The target is F-box/LRR-repeat protein 22 from Solanum, possibly a single domain of it.

Target sequence: MEFETEEEKNEDALAIAAHLPLLCQLQLIGNALTVWGLEAVLVGCPNFKSLDLRRCLGLDLSGPIGDRCRRMADFRHPFDSMSDFMFLV

Starting nanobody, numbered sequentially along its chain: QVQLVESGGGLVQPGGSLRLSCAASGSVSSIQGMGWYRQAPGEQRESVASMYSSGRTYYADSVKGRFTISRDNAKNTVALQMNSLKPEDTAVYYCHAVLEEGLDLVPYWGQGTQVTVSS

Structure prediction before any mutation:
Amino acid sequence: MEFETEEEKNEDALAIAAHLPLLCQLQLIGNALTVWGLEAVLVGCPNFKSLDLRRCLGLDLSGPIGDRCRRMADFRHPFDSMSDFMFLV
Amino acid sequence: QVQLVESGGGLVQPGGSLRLSCAASGSVSSIQGMGWYRQAPGEQRESVASMYSSGRTYYADSVKGRFTISRDNAKNTVALQMNSLKPEDTAVYYCHAVLEEGLDLVPYWGQGTQVTVSS
Repeated sequence: MEFETEEEKNEDALAIAAHLPLLCQLQLIGNALTVWGLEAVLVGCPNFKSLDLRRCLGLDLSGPIGDRCRRMADFRHPFDSMSDFMFLV
Repeated sequence: QVQLVESGGGLVQPGGSLRLSCAASGSVSSIQGMGWYRQAPGEQRESVASMYSSGRTYYADSVKGRFTISRDNAKNTVALQMNSLKPEDTAVYYCHAVLEEGLDLVPYWGQGTQVTVSS
């Protein structure tokens, strides 16, 4: 049987929640996390002031967890622009 | 004001079992998560097991298959059944809860209970 488990998708988020309770700022660009991992991070790190979830396309932020994220002072939604990451070629 | 009341710690031989219990009392609102952290001397405090309001759980790799978290929503109580205890499980175990209070998430900690697994 072949599938990526929800735990595997959330491996980084769950580790952050378990080991970094004092974290106030997090940038997870293009991460595979789901609402489970995001819930874990918000509960495990309740002092967040800044959260960047750009390109995290597995997230459904229509529910209460999304409402929590949008109340943060510095929140970047999965579909928000990456224009501040301009690169000179 | 919310208080977490822990019970069930103690001294046990390797291979033994303990059951920790924690109840949230006071002005309890919406509990977003409850669970257990532990801290051994010289180590950072780390999550052992958690249960979120979604019903999802977390277990540290070191305790999977040996520890079981359960929750009674009607009583705002979480319990940790710890089986097959090992000396490396020796630590202070802290009950932890995060409540939604108004627009904020507010963490609460118990005072901790010592678990000692001694051969």

All structures and effects on binding described here are computed predictions, not laboratory measurements.

The predicted effect of mutating the binder's Ser53 to Asn and Leu103 to Phe is roughly neutral. In CDR2, Asn53 keeps a hydrogen bond to the target's Glu39, now involving backbone. In CDR3, Phe103 rests against the target's Arg71, whereas the leucine made a backbone hydrogen bond to Arg68. Framework Ser47 also loses its backbone pairing with the target's Ala18. Gains and losses may cancel, and the starting design remains the parent sequence.

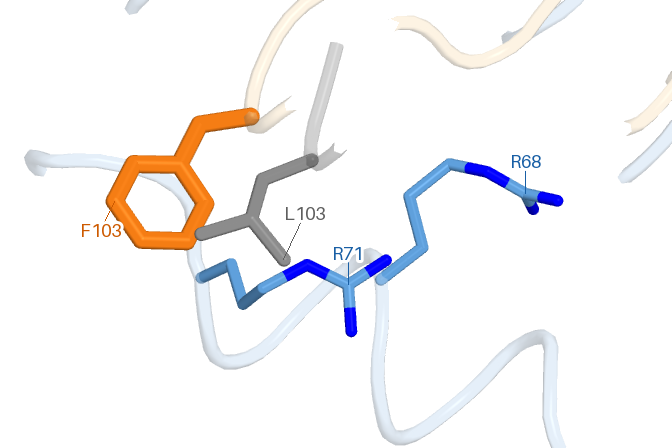
Leu103 to Phe beside the target's Arg68 and Arg71, with the old side chain gray, the new one orange and target residues blue. Each close-up shows one of several predicted models, with close polar atoms joined by dashes; the text goes by what most predictions agree on, which may be fewer bonds.

In this binder, Ser54 to Val, Leu103 to Ser and Leu105 to Val greatly reduce predicted binding. In the parent sequence, Ser54 hydrogen bonds to the target's Glu39, and Leu105 lies against its Leu42, Pro46 and Arg68. Valine has no hydroxyl to offer at 54 and less reach at 105. The variant cannot be placed reliably on the target, however, so the cause is uncertain.

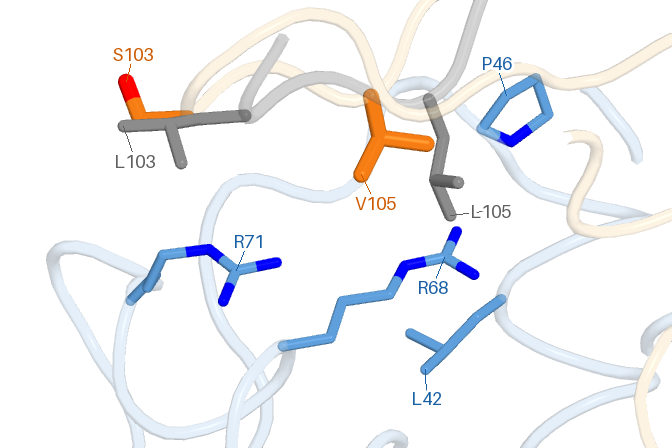
Leu105 to Val and Leu103 to Ser, with the target's Leu42, Pro46, Arg68 and Arg71.

With Arg56 to His, Leu105 to Phe and Pro107 to Arg in place, the binder is expected to hold the target far more loosely. No dependable complex emerges. Arg56 of CDR2 normally forms a salt bridge with the target's Glu6 and leans on Trp36, and the shorter, mostly uncharged histidine is unlikely to do both. The CDR3 mutations also bring bulk and charge to where the binder meets Pro46, in a target loop.

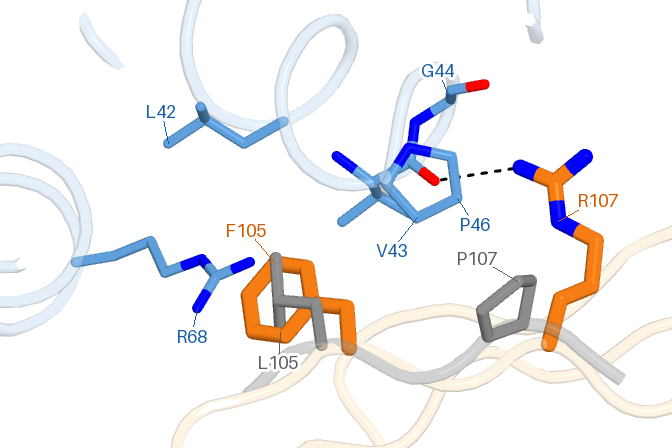
Leu105 to Phe and Pro107 to Arg, with the target's Leu42, Val43, Pro46 and Arg68.

Per the model, Tyr52 to Arg, Leu103 to Ile and Asp104 to Glu probably lower affinity sharply. Tyr52 of CDR2 covers Glu39, Ala40 and Val43 on a target helix, while Asp104 only grazes the target's Arg68. A flexible, charged arginine may be a poor substitute for a ring on that partly nonpolar surface, though the variant yields no trustworthy structure to confirm it.

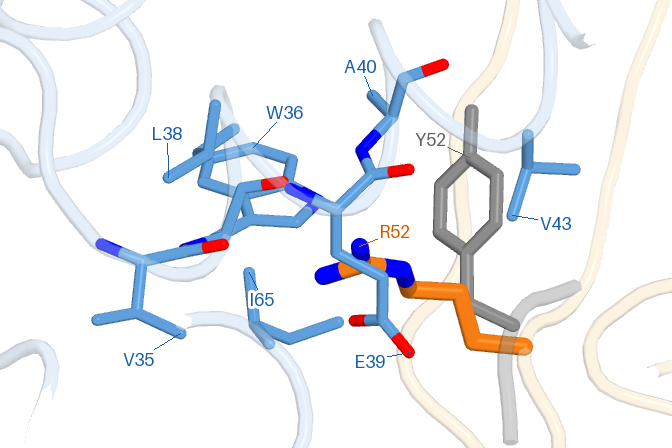
Tyr52 to Arg, laid onto the parent's pose, near the target's Trp36, Glu39, Ala40 and Val43.

The effect of Tyr52 to Thr and Leu103 to Met, judged against the parent sequence, is a large predicted reduction in binding. Threonine is probably too short to span the helical surface that tyrosine covers, whereas methionine retains much of leucine's character. This casts suspicion on position 52, but the binding mode is unresolved and neither mutation is tested alone.

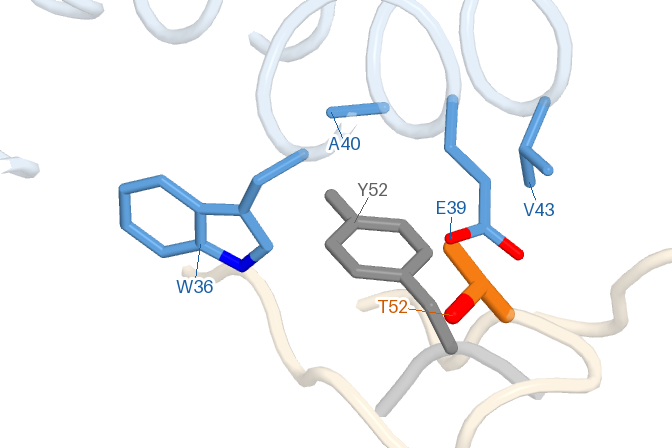
Tyr52 to Thr, with the target's Trp36, Glu39, Ala40 and Val43.

In this binder, Gly33 to Ala and Tyr52 to Phe cut predicted binding steeply, leaving no well-defined complex. Both are small changes: a methyl group is added in CDR1, where Gly33 just brushes the target's Val43, and a hydroxyl is removed from the ring at 52. Glycine may allow a close fit or a backbone shape that alanine disfavors, but the contacts do not explain so large a loss. The parent sequence is still the starting design.

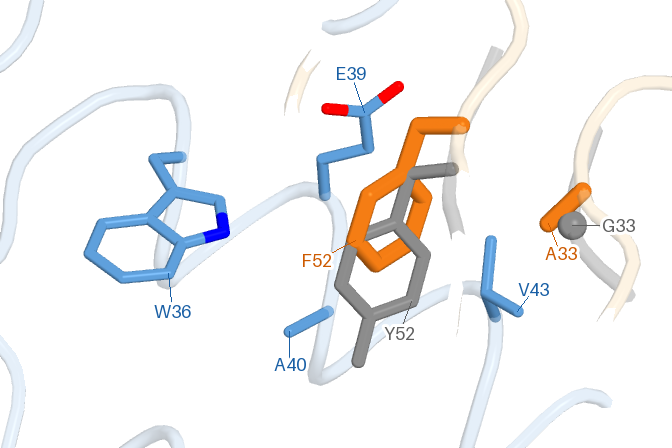
Tyr52 to Phe and Gly33 to Ala, with the target's Trp36, Glu39, Ala40 and Val43.

Once Gln32 to Trp, Tyr52 to Phe and Leu105 to Pro are introduced, the binder is predicted to bind more tightly. Gln32 of CDR1 hardly reached the target's Glu39 and Val43, but Trp32 lies against Leu42 and Arg68, where a broad indole suits both a nonpolar side chain and a flat guanidinium group. Phe52 keeps the tyrosine's contacts and adds the target's Trp36. Pro105 retains only Pro46, so Trp32 in effect takes over the leucine's other partners.

The target's Arg68 gains a hydrogen bond from the binder's Ser53, while losing its salt bridge with Glu100 and its backbone hydrogen bond with Leu103. Ser53 also gains a backbone hydrogen bond to the target's Glu39. The credit is shared, and all three mutations enter the parent sequence. Phe52 is evidently acceptable here, which points to Ala33 as a possible cause of the previous loss.

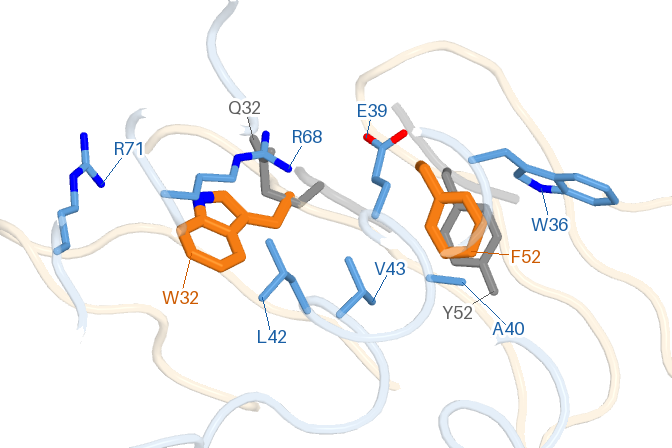
Tyr52 to Phe and Gln32 to Trp, with the target's Trp36, Glu39, Leu42, Val43 and Arg68.

Per the model, Trp32 to Tyr and Tyr58 to Ala probably weaken affinity a great deal. The variant finds no convincing position on the target. Tyrosine offers a smaller ring to the target's Leu42 and Arg68, and alanine removes the CDR2 ring that rests on its Leu14 and Ala18. Thinning two separate nonpolar patches at once may account for the result.

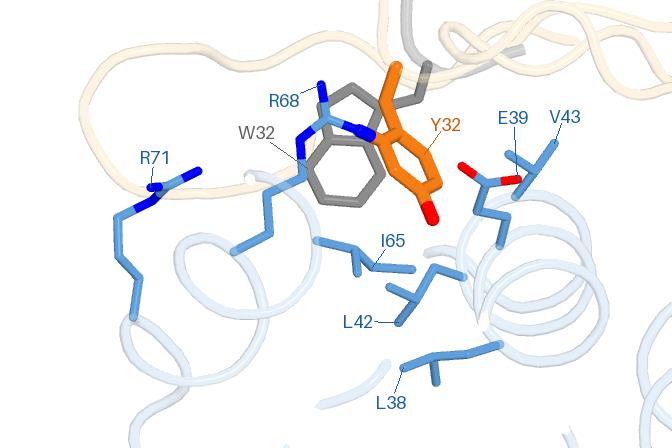
Trp32 to Tyr, with the target's Leu42, Val43, Arg68 and Arg71.

The computed effect of Trp32 to Ser, Ser53 to Phe and Leu103 to Val is a severe drop in binding. Serine cannot replace the indole's surface, and phenylalanine has no polar group for the hydrogen bonds that Ser53 makes with the target's Glu39 and Arg68. Leu103 has little to lose, being only marginally in touch with the target's Arg71. The first two mutations are thus the likelier causes, although no reliable pose is available.

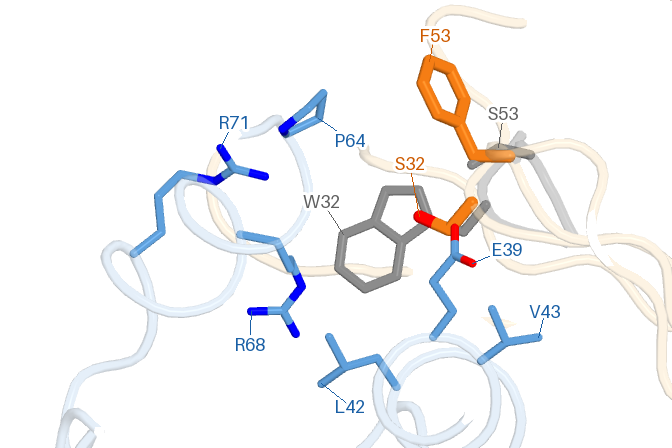
Trp32 to Ser and Ser53 to Phe, with the target's Glu39, Leu42 and Arg68.

In this binder, Trp32 to Ile and Arg56 to Val strongly reduce predicted binding, and the docking becomes uncertain. Isoleucine is hydrophobic but lacks a flat face to lay against the target's Arg68. Valine cannot form the salt bridge to the target's Glu6 and probably falls short of Trp36. Either loss could be responsible.

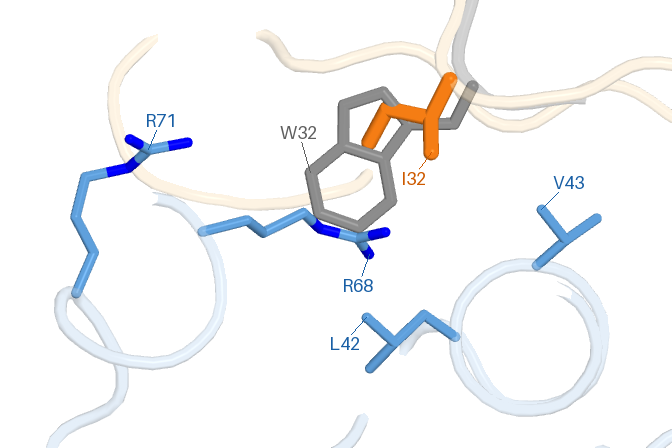
Trp32 to Ile, with the target's Leu42, Val43, Arg68 and Arg71.

Carrying Ser53 to Lys and Tyr58 to Gln, the binder is expected to bind much more loosely. Lysine could in principle pair with the target's Glu39, but it would also bring positive charge close to Arg68, a hydrogen-bond partner of the serine. Glutamine puts a polar amide where a ring covered the target's Leu14 and Ala18. Both explanations are tentative, since the complex is poorly determined.

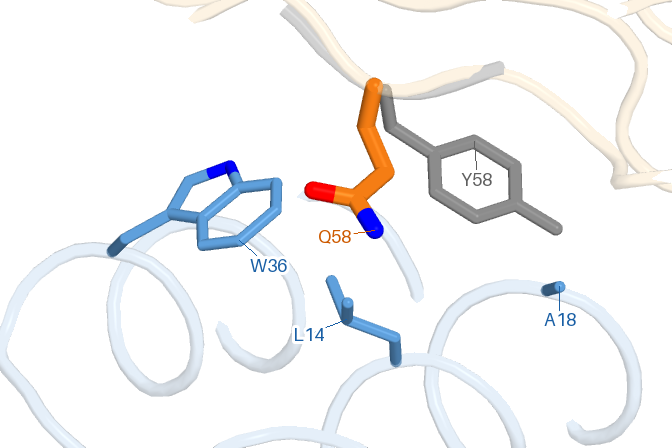
Tyr58 to Gln, laid onto the parent's pose, with the target's Leu14, Ala18 and Trp36.

Per the model, Ser53 to Gln and Ser54 to Tyr probably boost affinity. Gln53 keeps a backbone hydrogen bond to the target's Glu39 and a hydrogen bond to Arg68, as suits a neutral polar residue between opposite charges. Tyr54 gives up the serine's hydrogen bonds to Glu39 and instead reaches the target's Pro64 and Ile65. The binder's Leu103 also settles more fully against the target's Arg71. The added nonpolar contact plausibly outweighs the lost hydrogen bonds, and both mutations join the parent sequence.

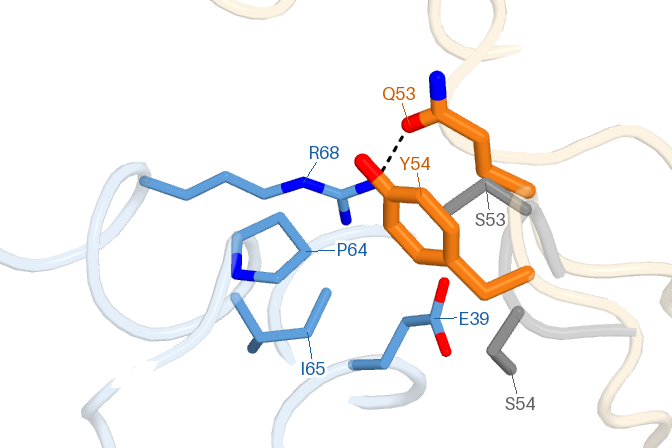
Ser53 to Gln and Ser54 to Tyr, with the target's Glu39, Pro64, Ile65 and Arg68.

The effect of Gln53 to Ser and Pro105 to Leu, judged against this parent sequence, is a large predicted loss, with no credible binding mode. Both mutations restore starting residues that once made reasonable contacts, so context seems to matter. Leu105 may now compete with Trp32 for the target's Leu42 and Arg68, or CDR3 may rely on proline's rigidity. Alternatively, Tyr54 may work best with glutamine beside it.

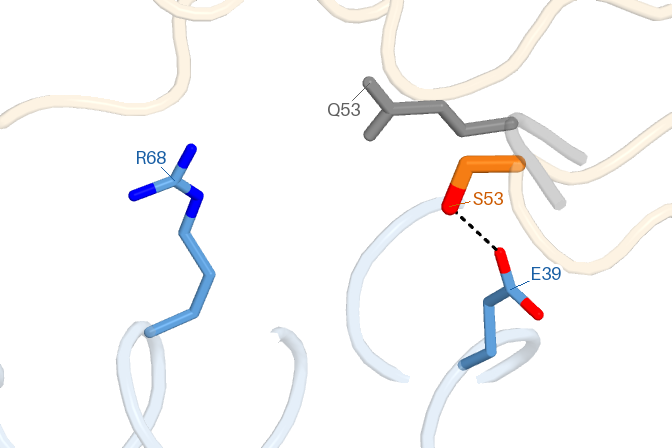
Gln53 to Ser, with the target's Glu39 and Arg68.

In this binder, Leu103 to Asn and Pro107 to Val leave predicted binding about the same. Asn103 touches the target's Arg71 as leucine did, and Val107 replaces proline against the target's Pro46. Elsewhere, the binder's Tyr54 gains a backbone hydrogen bond to the target's Glu39, while Val98 loses contact with Pro46. These CDR3 positions appear to allow some latitude, and the parent sequence is kept.

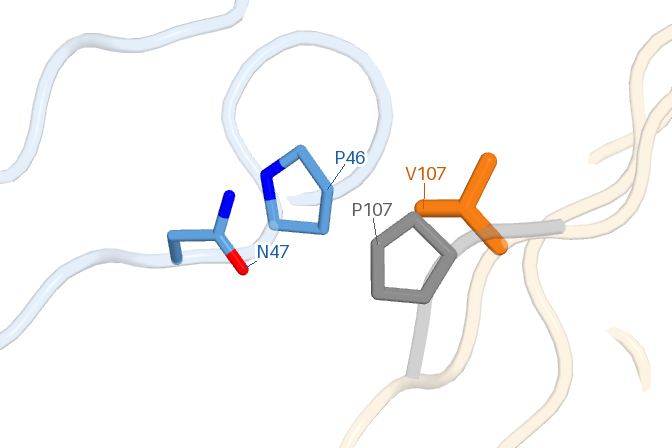
Pro107 to Val, with the target's Pro46 and Asn47.

With Phe52 to Gln, Thr57 to Ser and Val98 to Pro, the binder is predicted to hold the target far more weakly. Glutamine removes the ring that spans the target's Trp36, Glu39, Ala40 and Val43. Proline may distort the base of CDR3, where Val98 meets the target's Val43 and Pro46. Serine could in principle keep Thr57's backbone hydrogen bond to Trp36, but the model gives no firm placement from which to judge.

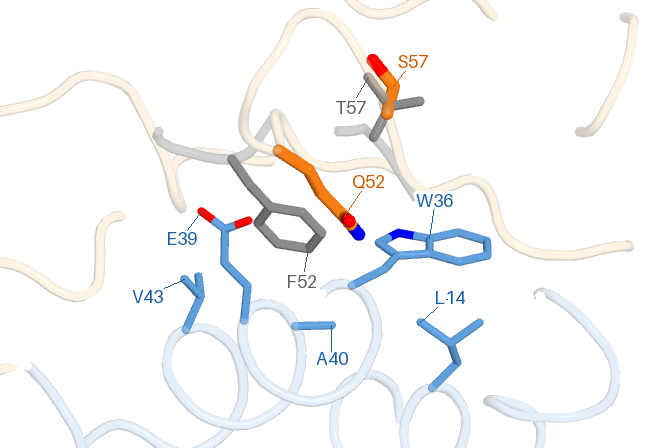
Phe52 to Gln and Thr57 to Ser, laid onto the parent's pose, with the target's Trp36, Glu39, Ala40 and Val43.

Per the model, Tyr54 to Ala and Tyr58 to Asn probably lower affinity greatly. Here the modelled complex shows what is lost. Ala54 no longer reaches the target's Pro64 and Ile65 and merely skims Glu39, while Asn58 keeps Leu14 but leaves Ala18. The binder's Gln53 also loses its backbone hydrogen bond to Glu39. Together the two rings appear to supply coverage that these smaller side chains cannot.

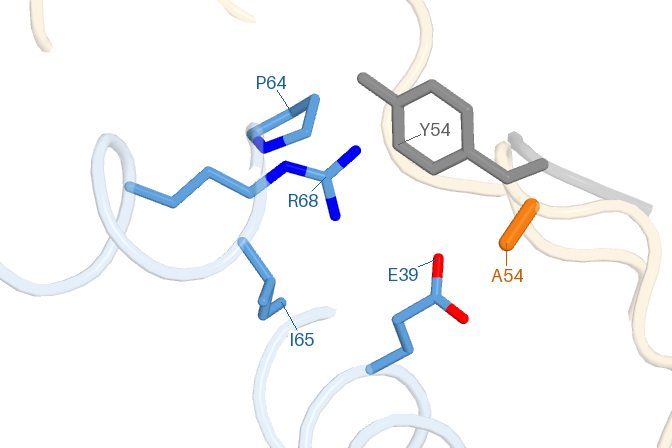
Tyr54 to Ala, with the target's Glu39, Pro64, Ile65 and Arg68.

The predicted effect of Gly33 to Asp, Arg56 to Lys and Leu103 to Arg is a steep reduction in binding, without a dependable pose. Asp33 places a charge near the target's nonpolar Val43, and Arg103 would face the like-charged Arg71. Lys56 preserves the charge needed for the target's Glu6 but lacks arginine's flat end to rest on Trp36. Any of these could contribute, and none is carried forward.

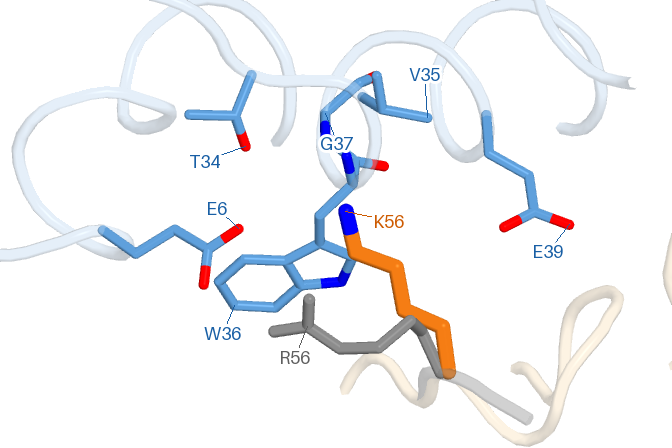
Arg56 to Lys, laid onto the parent's pose, with the target's Glu6, Trp36 and Glu39.

The best design combines Gln32 to Trp, Tyr52 to Phe, Ser53 to Gln, Ser54 to Tyr and Leu105 to Pro. It is predicted to bind far better than the starting nanobody, through a confidently modelled interface.

Final sequence: QVQLVESGGGLVQPGGSLRLSCAASGSVSSIWGMGWYRQAPGEQRESVASMFQYGRTYYADSVKGRFTISRDNAKNTVALQMNSLKPEDTAVYYCHAVLEEGLDPVPYWGQGTQVTVSS

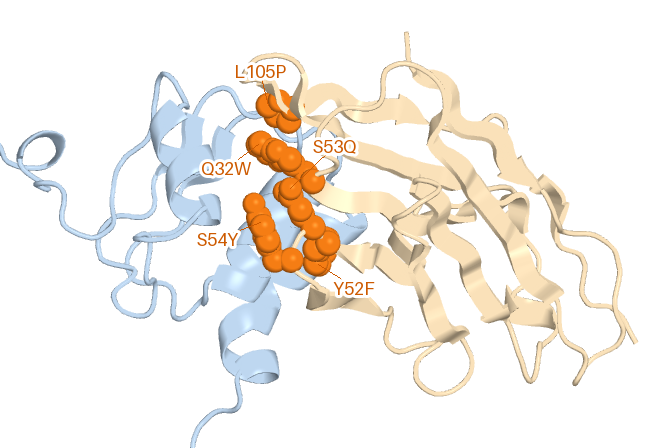
The final complex, with the target pale blue, the binder pale orange and side chains that differ from the start as orange spheres.

For this target, the predictions favor aromatic side chains spread across its helices: tryptophan at binder position 32 for Leu42 and Arg68, phenylalanine at 52 for Trp36, Ala40 and Val43, tyrosine at 54 for Pro64 and Ile65, and tyrosine at 58 for Leu14 and Ala18. They favor a neutral polar residue at 53, between the target's Glu39 and Arg68. The binder's Arg56, Lys64 and Glu100 supply complementary charges to the target's Glu6, Glu7 and Arg71, respectively. Compact nonpolar residues at 98, 105 and 107 suit the target's Pro46, with proline preferred at 105 alongside Trp32, while position 103 accepts several uncharged side chains.

The predictions argue against shrinking the aromatic residues, replacing Gly33 or Arg56, and putting positive charge near the target's Arg68 and Arg71. Because every variant combines mutations, these preferences are inferred from groups of changes and are less certain for any single residue.